The target is an acyl-CoA dehydrogenase from the Terrabacteria group, and the sequence used here may be one domain of it. The site consists mostly of helical surface, with neighboring loop residues. All structures and effects on binding described here are computed, and none has been tested experimentally.

Target sequence: MPAPEQPSFERDVRPLFRELDVDSMSWLLDLTQRDQVAEHADSIVTQLEIGSMPCDGSWDEEQVALFRQWVAAGCPE

Starting nanobody: QVQLQESGGGLVQAGGSLRLSCAASGRIDSDSFMGWFRQAPGKEREFVATISLKNGKTYYTDSVKGRFTISRDNAKNTVYLQMNSLKPDDTAVYYCAAALLIPFNAESEGQWSYWGQGTQVTVSS

Predicted starting complex, target first:
Amino acid sequence: MPAPEQPSFERDVRPLFRELDVDSMSWLLDLTQRDQVAEHADSIVTQLEIGSMPCDGSWDEEQVALFRQWVAAGCPE
Amino acid sequence: QVQLQESGGGLVQAGGSLRLSCAASGRIDSDSFMGWFRQAPGKEREFVATISLKNGKTYYTDSVKGRFTISRDNAKNTVYLQMNSLKPDDTAVYYCAAALLIPFNAESEGQWSYWGQGTQVTVSS
Repeated sequence: MPAPEQPSFERDVRPLFRELDVDSMSWLLDLTQRDQVAEHADSIVTQLEIGSMPCDGSWDEEQVALFRQWVAAGCPE
Repeated sequence: QVQLQESGGGLVQAGGSLRLSCAASGRIDSDSFMGWFRQAPGKEREFVATISLKNGKTYYTDSVKGRFTISRDNAKNTVYLQMNSLKPDDTAVYYCAAALLIPFNAESEGQWSYWGQGTQVTVSS
């Protein structure tokens, strides 16, 4: 049986961050680095869920769900 | 619930210095962020500086880099804004702000959930 699809940082999560997002956050963390994103994952998930989305408009529900799934899987590469 | 109380504003001559303080109370912890915004007469409120309470990393708007320093005292739940080499263009009401979650864009007011009442800084030429 093929292995189940597992969210990947490089394939699934990293492309969700726009160049502008990476630049805006670079003072605090490098959004292109899995371990730095994982370190802040809970705060990022909560921020995406509670409504920075309407003001920012950067992520739709499907993208948020993918990020949440990646975190739930243990932030794999 | 977070309450923010600013102090240290006043009148100062150009080239002078002031130190603003912001004491936080309530449910704020080391995963939070604190920062300063300012609003000059007739202008929109603009970002000045922020600090991560967790690791002390800082970020500044370009117009204040090298002149302003944000710092924290976690034991007192207080952040400071040391303002040196003040210019008349720095005249504004300075607001302390807090975010309990990571701000995706620290310069955006919408990322900040708690605000102080503001303290006036006036820089005379």

Numbering is sequential along each chain and follows no antibody scheme. The binder's Phe33 in CDR1 and Thr50, Lys57 and Tyr59 in CDR2 gather around target Trp27 and Leu28. In CDR3, Leu101 and Ile102 meet the target helix bearing Ser43 and Gln47. This design is the first running best.

## Round 1

Ala106Gly removes a methyl group that grazes target Trp27. Predicted affinity decreases sharply, and no reliable binding pose emerges. Glycine may make CDR3 too flexible.

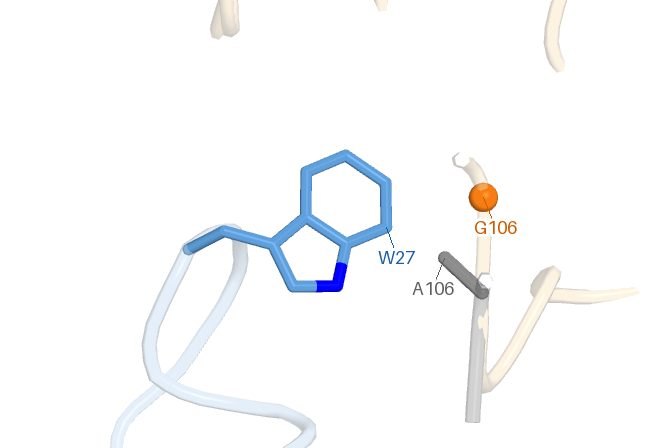
Ala106Gly beside target Trp27, with the old side chain gray, the new one orange and target residues blue. In every panel, a dashed line is a polar contact in that particular model; the discussion ignores those that don't recur across predictions.

## Round 2

Phe33Ile/Ile102Leu changes two hydrophobic residues. Phe33 rests on target Trp27 and Leu28, while Ile102 sits among target Met25, Leu28, His40, Ser43 and Ile44. The pair decreases predicted affinity and is dropped. Ile33 loses Leu28, and Leu102 loses Ile44 and a backbone hydrogen bond to Ser43, so either new shape may fit less well.

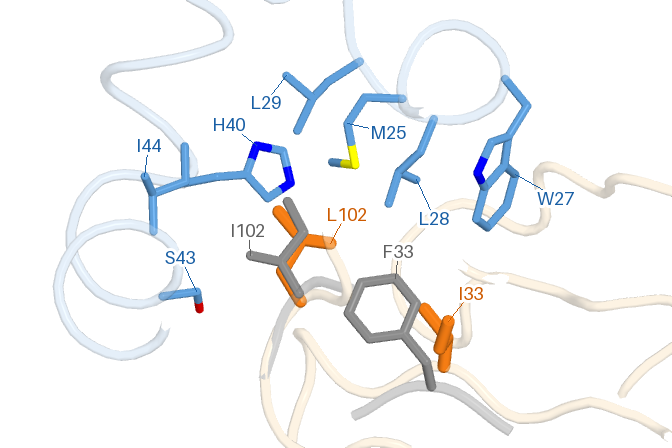
Phe33Ile/Ile102Leu with target Trp27, Leu28, Ser43 and Ile44.

## Round 3

In Asn55Thr/Phe104Gln, the original residues lie at the edge of contact, Asn55 with target Leu28 and Phe104 with target Ser24 and Met25. Predicted affinity decreases. Gln104 hydrogen-bonds to the target backbone at Ser52 and Cys55, but Leu101 loses target Thr46, and Ile102 loses target His40 and its bond to Ser43. These losses may outweigh the gains.

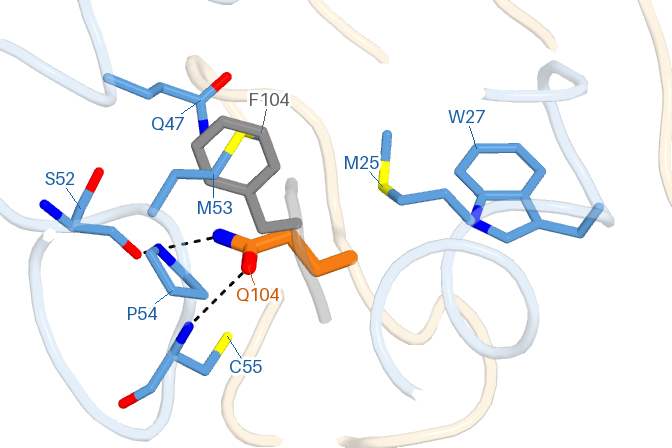
Phe104Gln near target Met25, Ser52, Met53 and Cys55.

## Round 4

Phe104Ser replaces the same ring, which skims target Ser24 and Met25. Predicted affinity increases, making this the running best. Ser104 hydrogen-bonds to the backbone of target Ser52 and Cys55 and contacts Met53. A small side chain probably fits this loop without disturbing its neighbors.

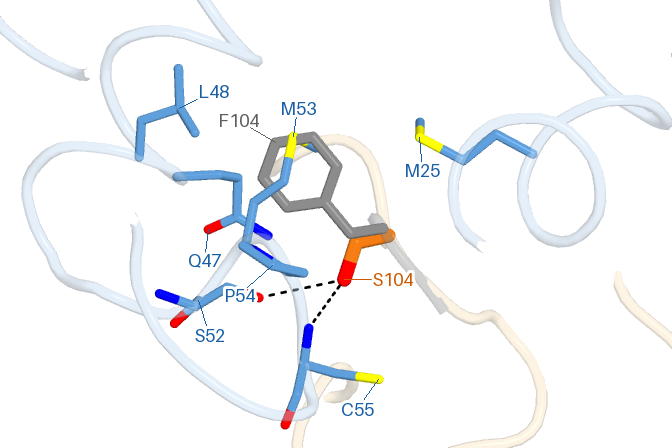
Phe104Ser beside target Ser52, Met53 and Cys55.

## Round 5

Thr50Ser/Ser104Val alters one contact with target Trp27 and another with the target's Ser52 to Cys55 loop. A large decrease in predicted affinity follows, with no dependable pose. Branched valine may crowd the loop, although the two substitutions cannot be separated.

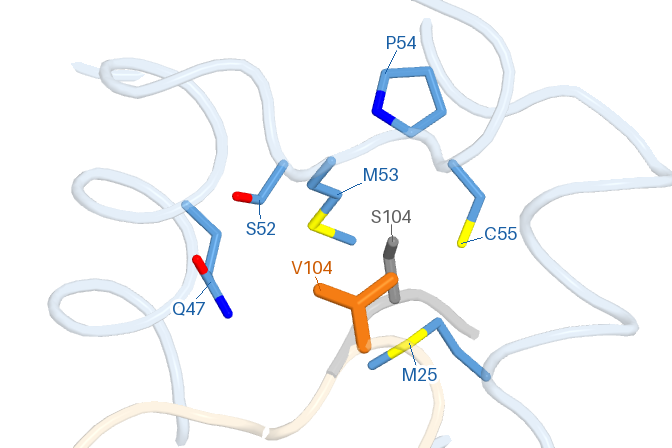
Ser104Val with target Ser52, Met53 and Cys55.

## Round 6

Tyr59Leu/Gln111His replaces a ring lying against target Trp27 and an amide hydrogen-bonded to the backbone of target Ser52. Predicted affinity decreases steeply. Leu59 still meets Trp27, but His111 trades the hydrogen bond for packing against target Cys55, and Ser104 loses its bond to Cys55. Weakened polar contacts are a plausible cause.

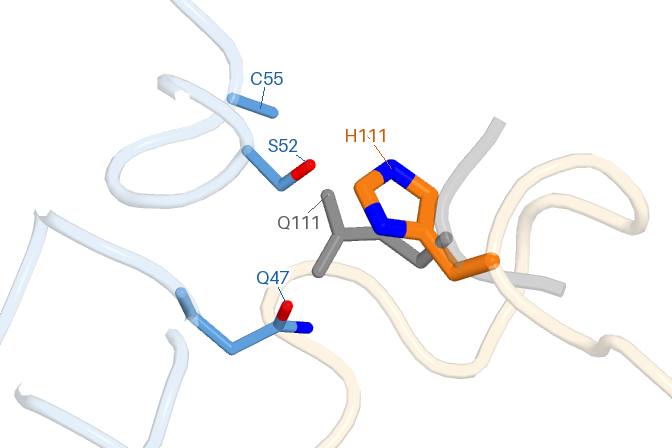
Gln111His near target Gln47, Ser52 and Cys55.

## Round 7

Thr58Val/Tyr59Leu changes two CDR2 residues at target Trp27, which Thr58 only brushes and Tyr59 contacts directly. Predicted affinity is essentially unchanged, and the running best stands. Both contacts persist, and binder Lys54 gains a salt bridge to target Glu39. Leucine appears tolerated at 59, pointing to Gln111His as the likelier problem in round 6.

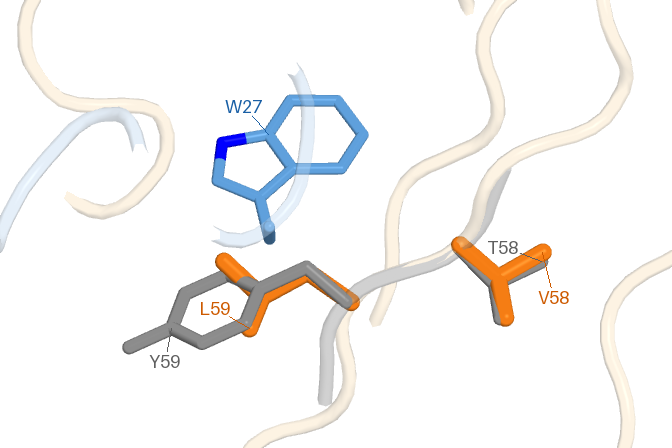
Thr58Val/Tyr59Leu beside target Trp27.

## Round 8

Phe33Tyr/Thr50Ala adds a hydroxyl to the ring touching target Trp27 and Leu28 and shortens another neighbor of Trp27. The pair increases predicted affinity and is carried forward. Tyr33 keeps only Leu28, while Ala50 retains Trp27. Binder Pro103 now reaches Leu28, and Gln111 hydrogen-bonds to target Gln47. CDR3 may seat better, though neither substitution can take sole credit.

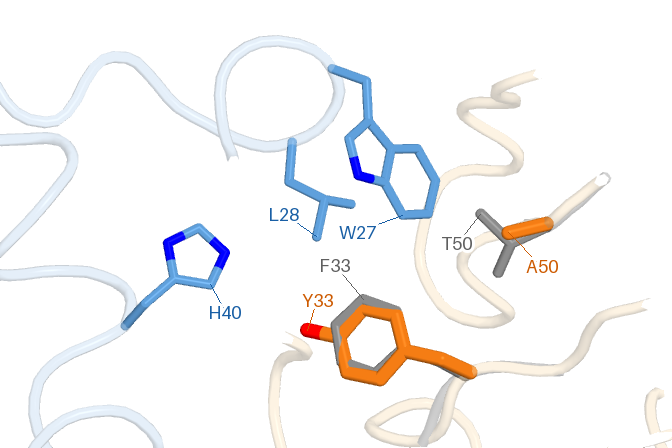
Phe33Tyr/Thr50Ala with target Trp27, Leu28 and His40.

## Round 9

Lys57Arg exchanges the positive side chain that hydrogen-bonds to the backbone of target Leu28. Predicted affinity holds about level, so lysine stays. Arginine makes the same bond, suggesting that either donor serves.

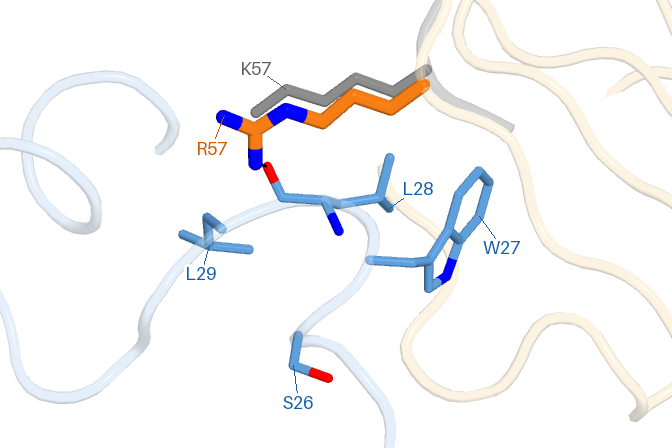
Lys57Arg near target Trp27 and Leu28.

## Round 10

Asn55Asp/Ser104Ala/Gly110Ser changes two residues without stable target contacts, along with the serine bonded to target Ser52 and Cys55. Predicted affinity increases, and all three join the running best. Ala104 keeps contact with target Met53 but loses both hydrogen bonds, while Asp55 and Ser110 form no lasting contacts. The contacts do not explain the gain, but small size may matter more than hydrogen bonding at 104.

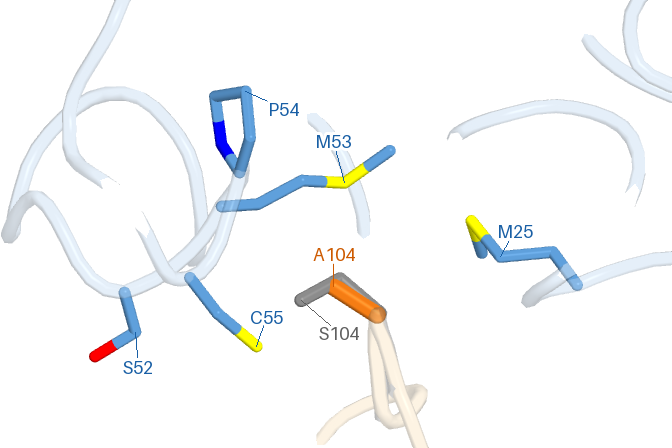
Ser104Ala beside target Ser52, Met53 and Cys55.

## Round 11

Ala50Thr/Ala106Pro enlarges two alanines that both touch target Trp27. The result is a large decrease in predicted affinity. Both positions still reach Trp27, but CDR3 contacts shift and Gln111 loses its bond to target Gln47. Proline may distort the loop, and threonine may undo part of the gain from round 8.

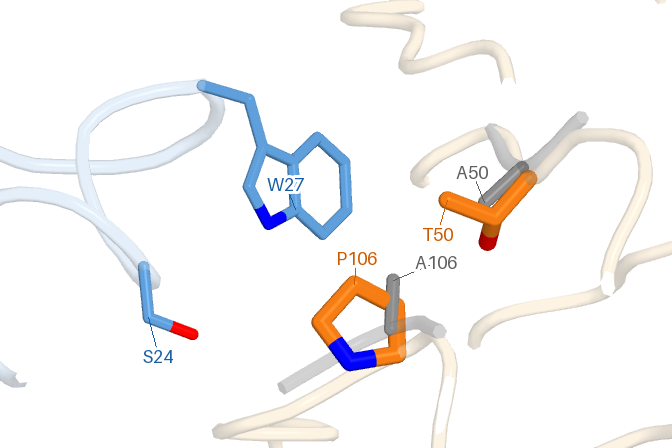
Ala50Thr/Ala106Pro with target Ser24 and Trp27.

## Round 12

Leu101Pro replaces the side chain lying across target Thr46 and Gln47. Predicted affinity decreases greatly, and the pose becomes uncertain. Proline probably sacrifices packing and constrains the backbone beside binder Ile102.

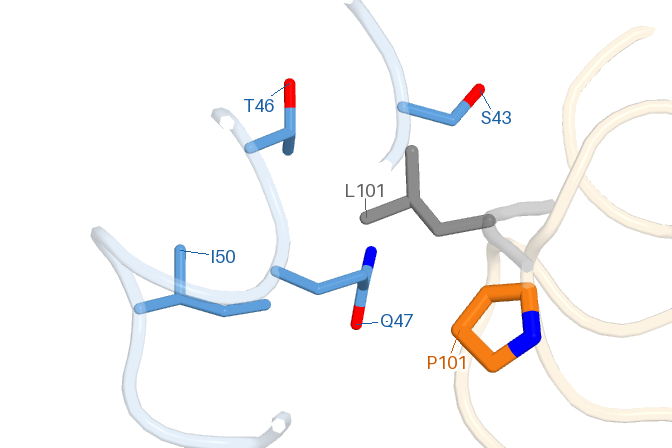
Leu101Pro near target Thr46 and Gln47.

## Round 13

Ile51Pro/Tyr59Phe/Leu101Ala alters, respectively, a marginal contact with target Trp27, a firmer one with the same residue, and the packing against target Thr46 and Gln47. Predicted affinity decreases sharply, with no trustworthy pose. Proline could disrupt the strand entering CDR2, and alanine may be too short to cover the target helix.

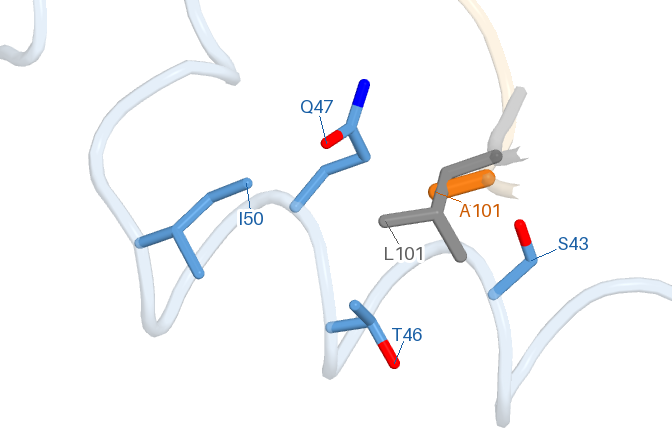
Leu101Ala with target Ser43, Thr46, Gln47 and Ile50.

## Round 14

Leu101Lys puts a charge where leucine meets target Thr46 and Gln47. This greatly decreases predicted affinity. Lys101 finds no stable contact, and Gln111 loses its bond to Gln47. This patch seems to prefer nonpolar packing to a flexible, charged chain.

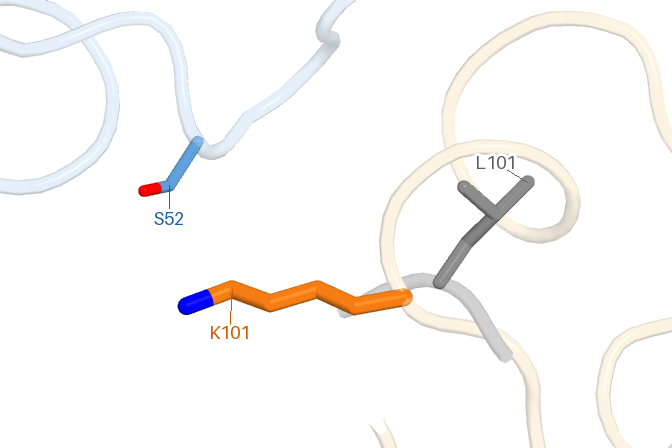
Leu101Lys with target Ser52, the old binder superimposed on the new pose.

## Round 15

Tyr59Val/Ser108Val replaces the ring against target Trp27 and a serine just within reach of target Cys55. Predicted affinity scarcely moves, and neither is kept. Val59 retains Trp27, and Val108 settles against Cys55. Gln111 loses its bond to target Gln47, so that loss alone is unlikely to explain the large decreases elsewhere.

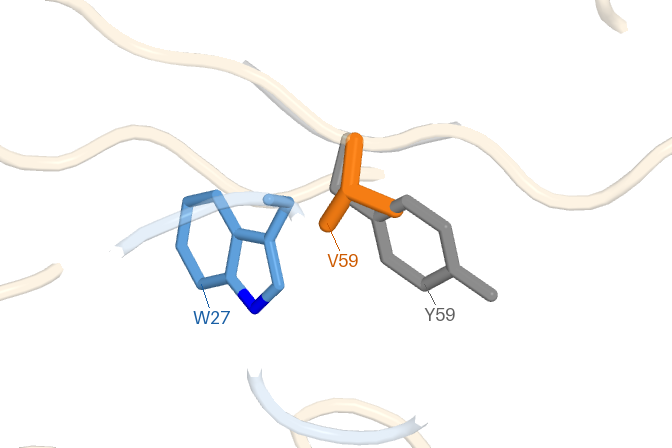
Tyr59Val beside target Trp27.

## Round 16

Lys57Glu/Tyr59Arg/Leu101Ala changes three interface residues. Lys57 touches target Trp27 and bonds to the Leu28 backbone, Tyr59 also meets Trp27, and Leu101 covers target Thr46 and Gln47. Predicted affinity decreases steeply, leaving no credible pose. Glutamate cannot replace lysine as a hydrogen-bond donor, but any of the three could contribute.

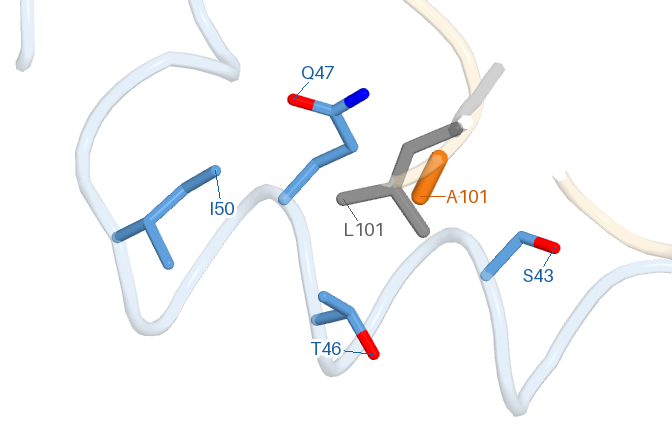
Leu101Ala near target Thr46 and Gln47.

## Round 17

Ser52Met/Ile102Leu changes the binder serine on the fringe of target Trp27 and Leu28, and the isoleucine nestled among target Met25, Leu28, His40, Ser43 and Ile44. Predicted affinity decreases by a wide margin. Met52 contacts Leu28, but Leu102 loses Leu28, His40, Ile44 and the backbone bond to Ser43. As in round 2, isoleucine's branching appears to fit better, though neither round isolates it.

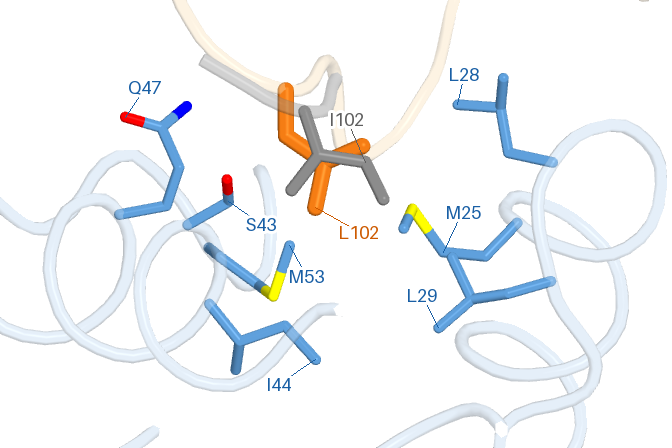
Ile102Leu with target Met25, Leu28, Ser43 and Ile44.

## The resulting design

The best design comes from round 10 and carries Phe33Tyr/Thr50Ala/Asn55Asp/Phe104Ala/Gly110Ser. Its predicted affinity is far above that of the start, and its interface is modeled with confidence.

Final sequence: QVQLQESGGGLVQAGGSLRLSCAASGRIDSDSYMGWFRQAPGKEREFVAAISLKDGKTYYTDSVKGRFTISRDNAKNTVYLQMNSLKPDDTAVYYCAAALLIPANAESESQWSYWGQGTQVTVSS

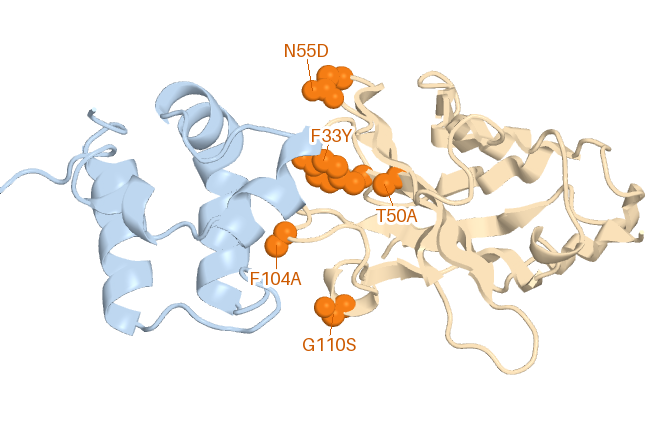
The final complex, with the target pale blue, the binder pale orange and side chains that differ from the start as orange spheres.

The predictions favor a hydrophobic CDR3 anchor: Leu101 across target Thr46 and Gln47, and Ile102 among target Met25, Leu28, His40 and Ile44, its backbone bonded to Ser43 and Gln47. They also favor alanine or serine at binder position 104 against target Met53, alanine at 106, and a hydrogen-bonding glutamine at 111.

Around target Trp27 and Leu28, the preferred binder pairs Tyr33 with Ala50 and keeps lysine or arginine at 57, while 59 appears to accept tyrosine, leucine or valine. The predictions argue against proline or lysine at 101 and glycine at 106. With less certainty, because these come in combinations, they also disfavor alanine at 101, leucine at 102, valine or glutamine at 104, histidine at 111, proline at 51 or 106, and a negative charge at 57.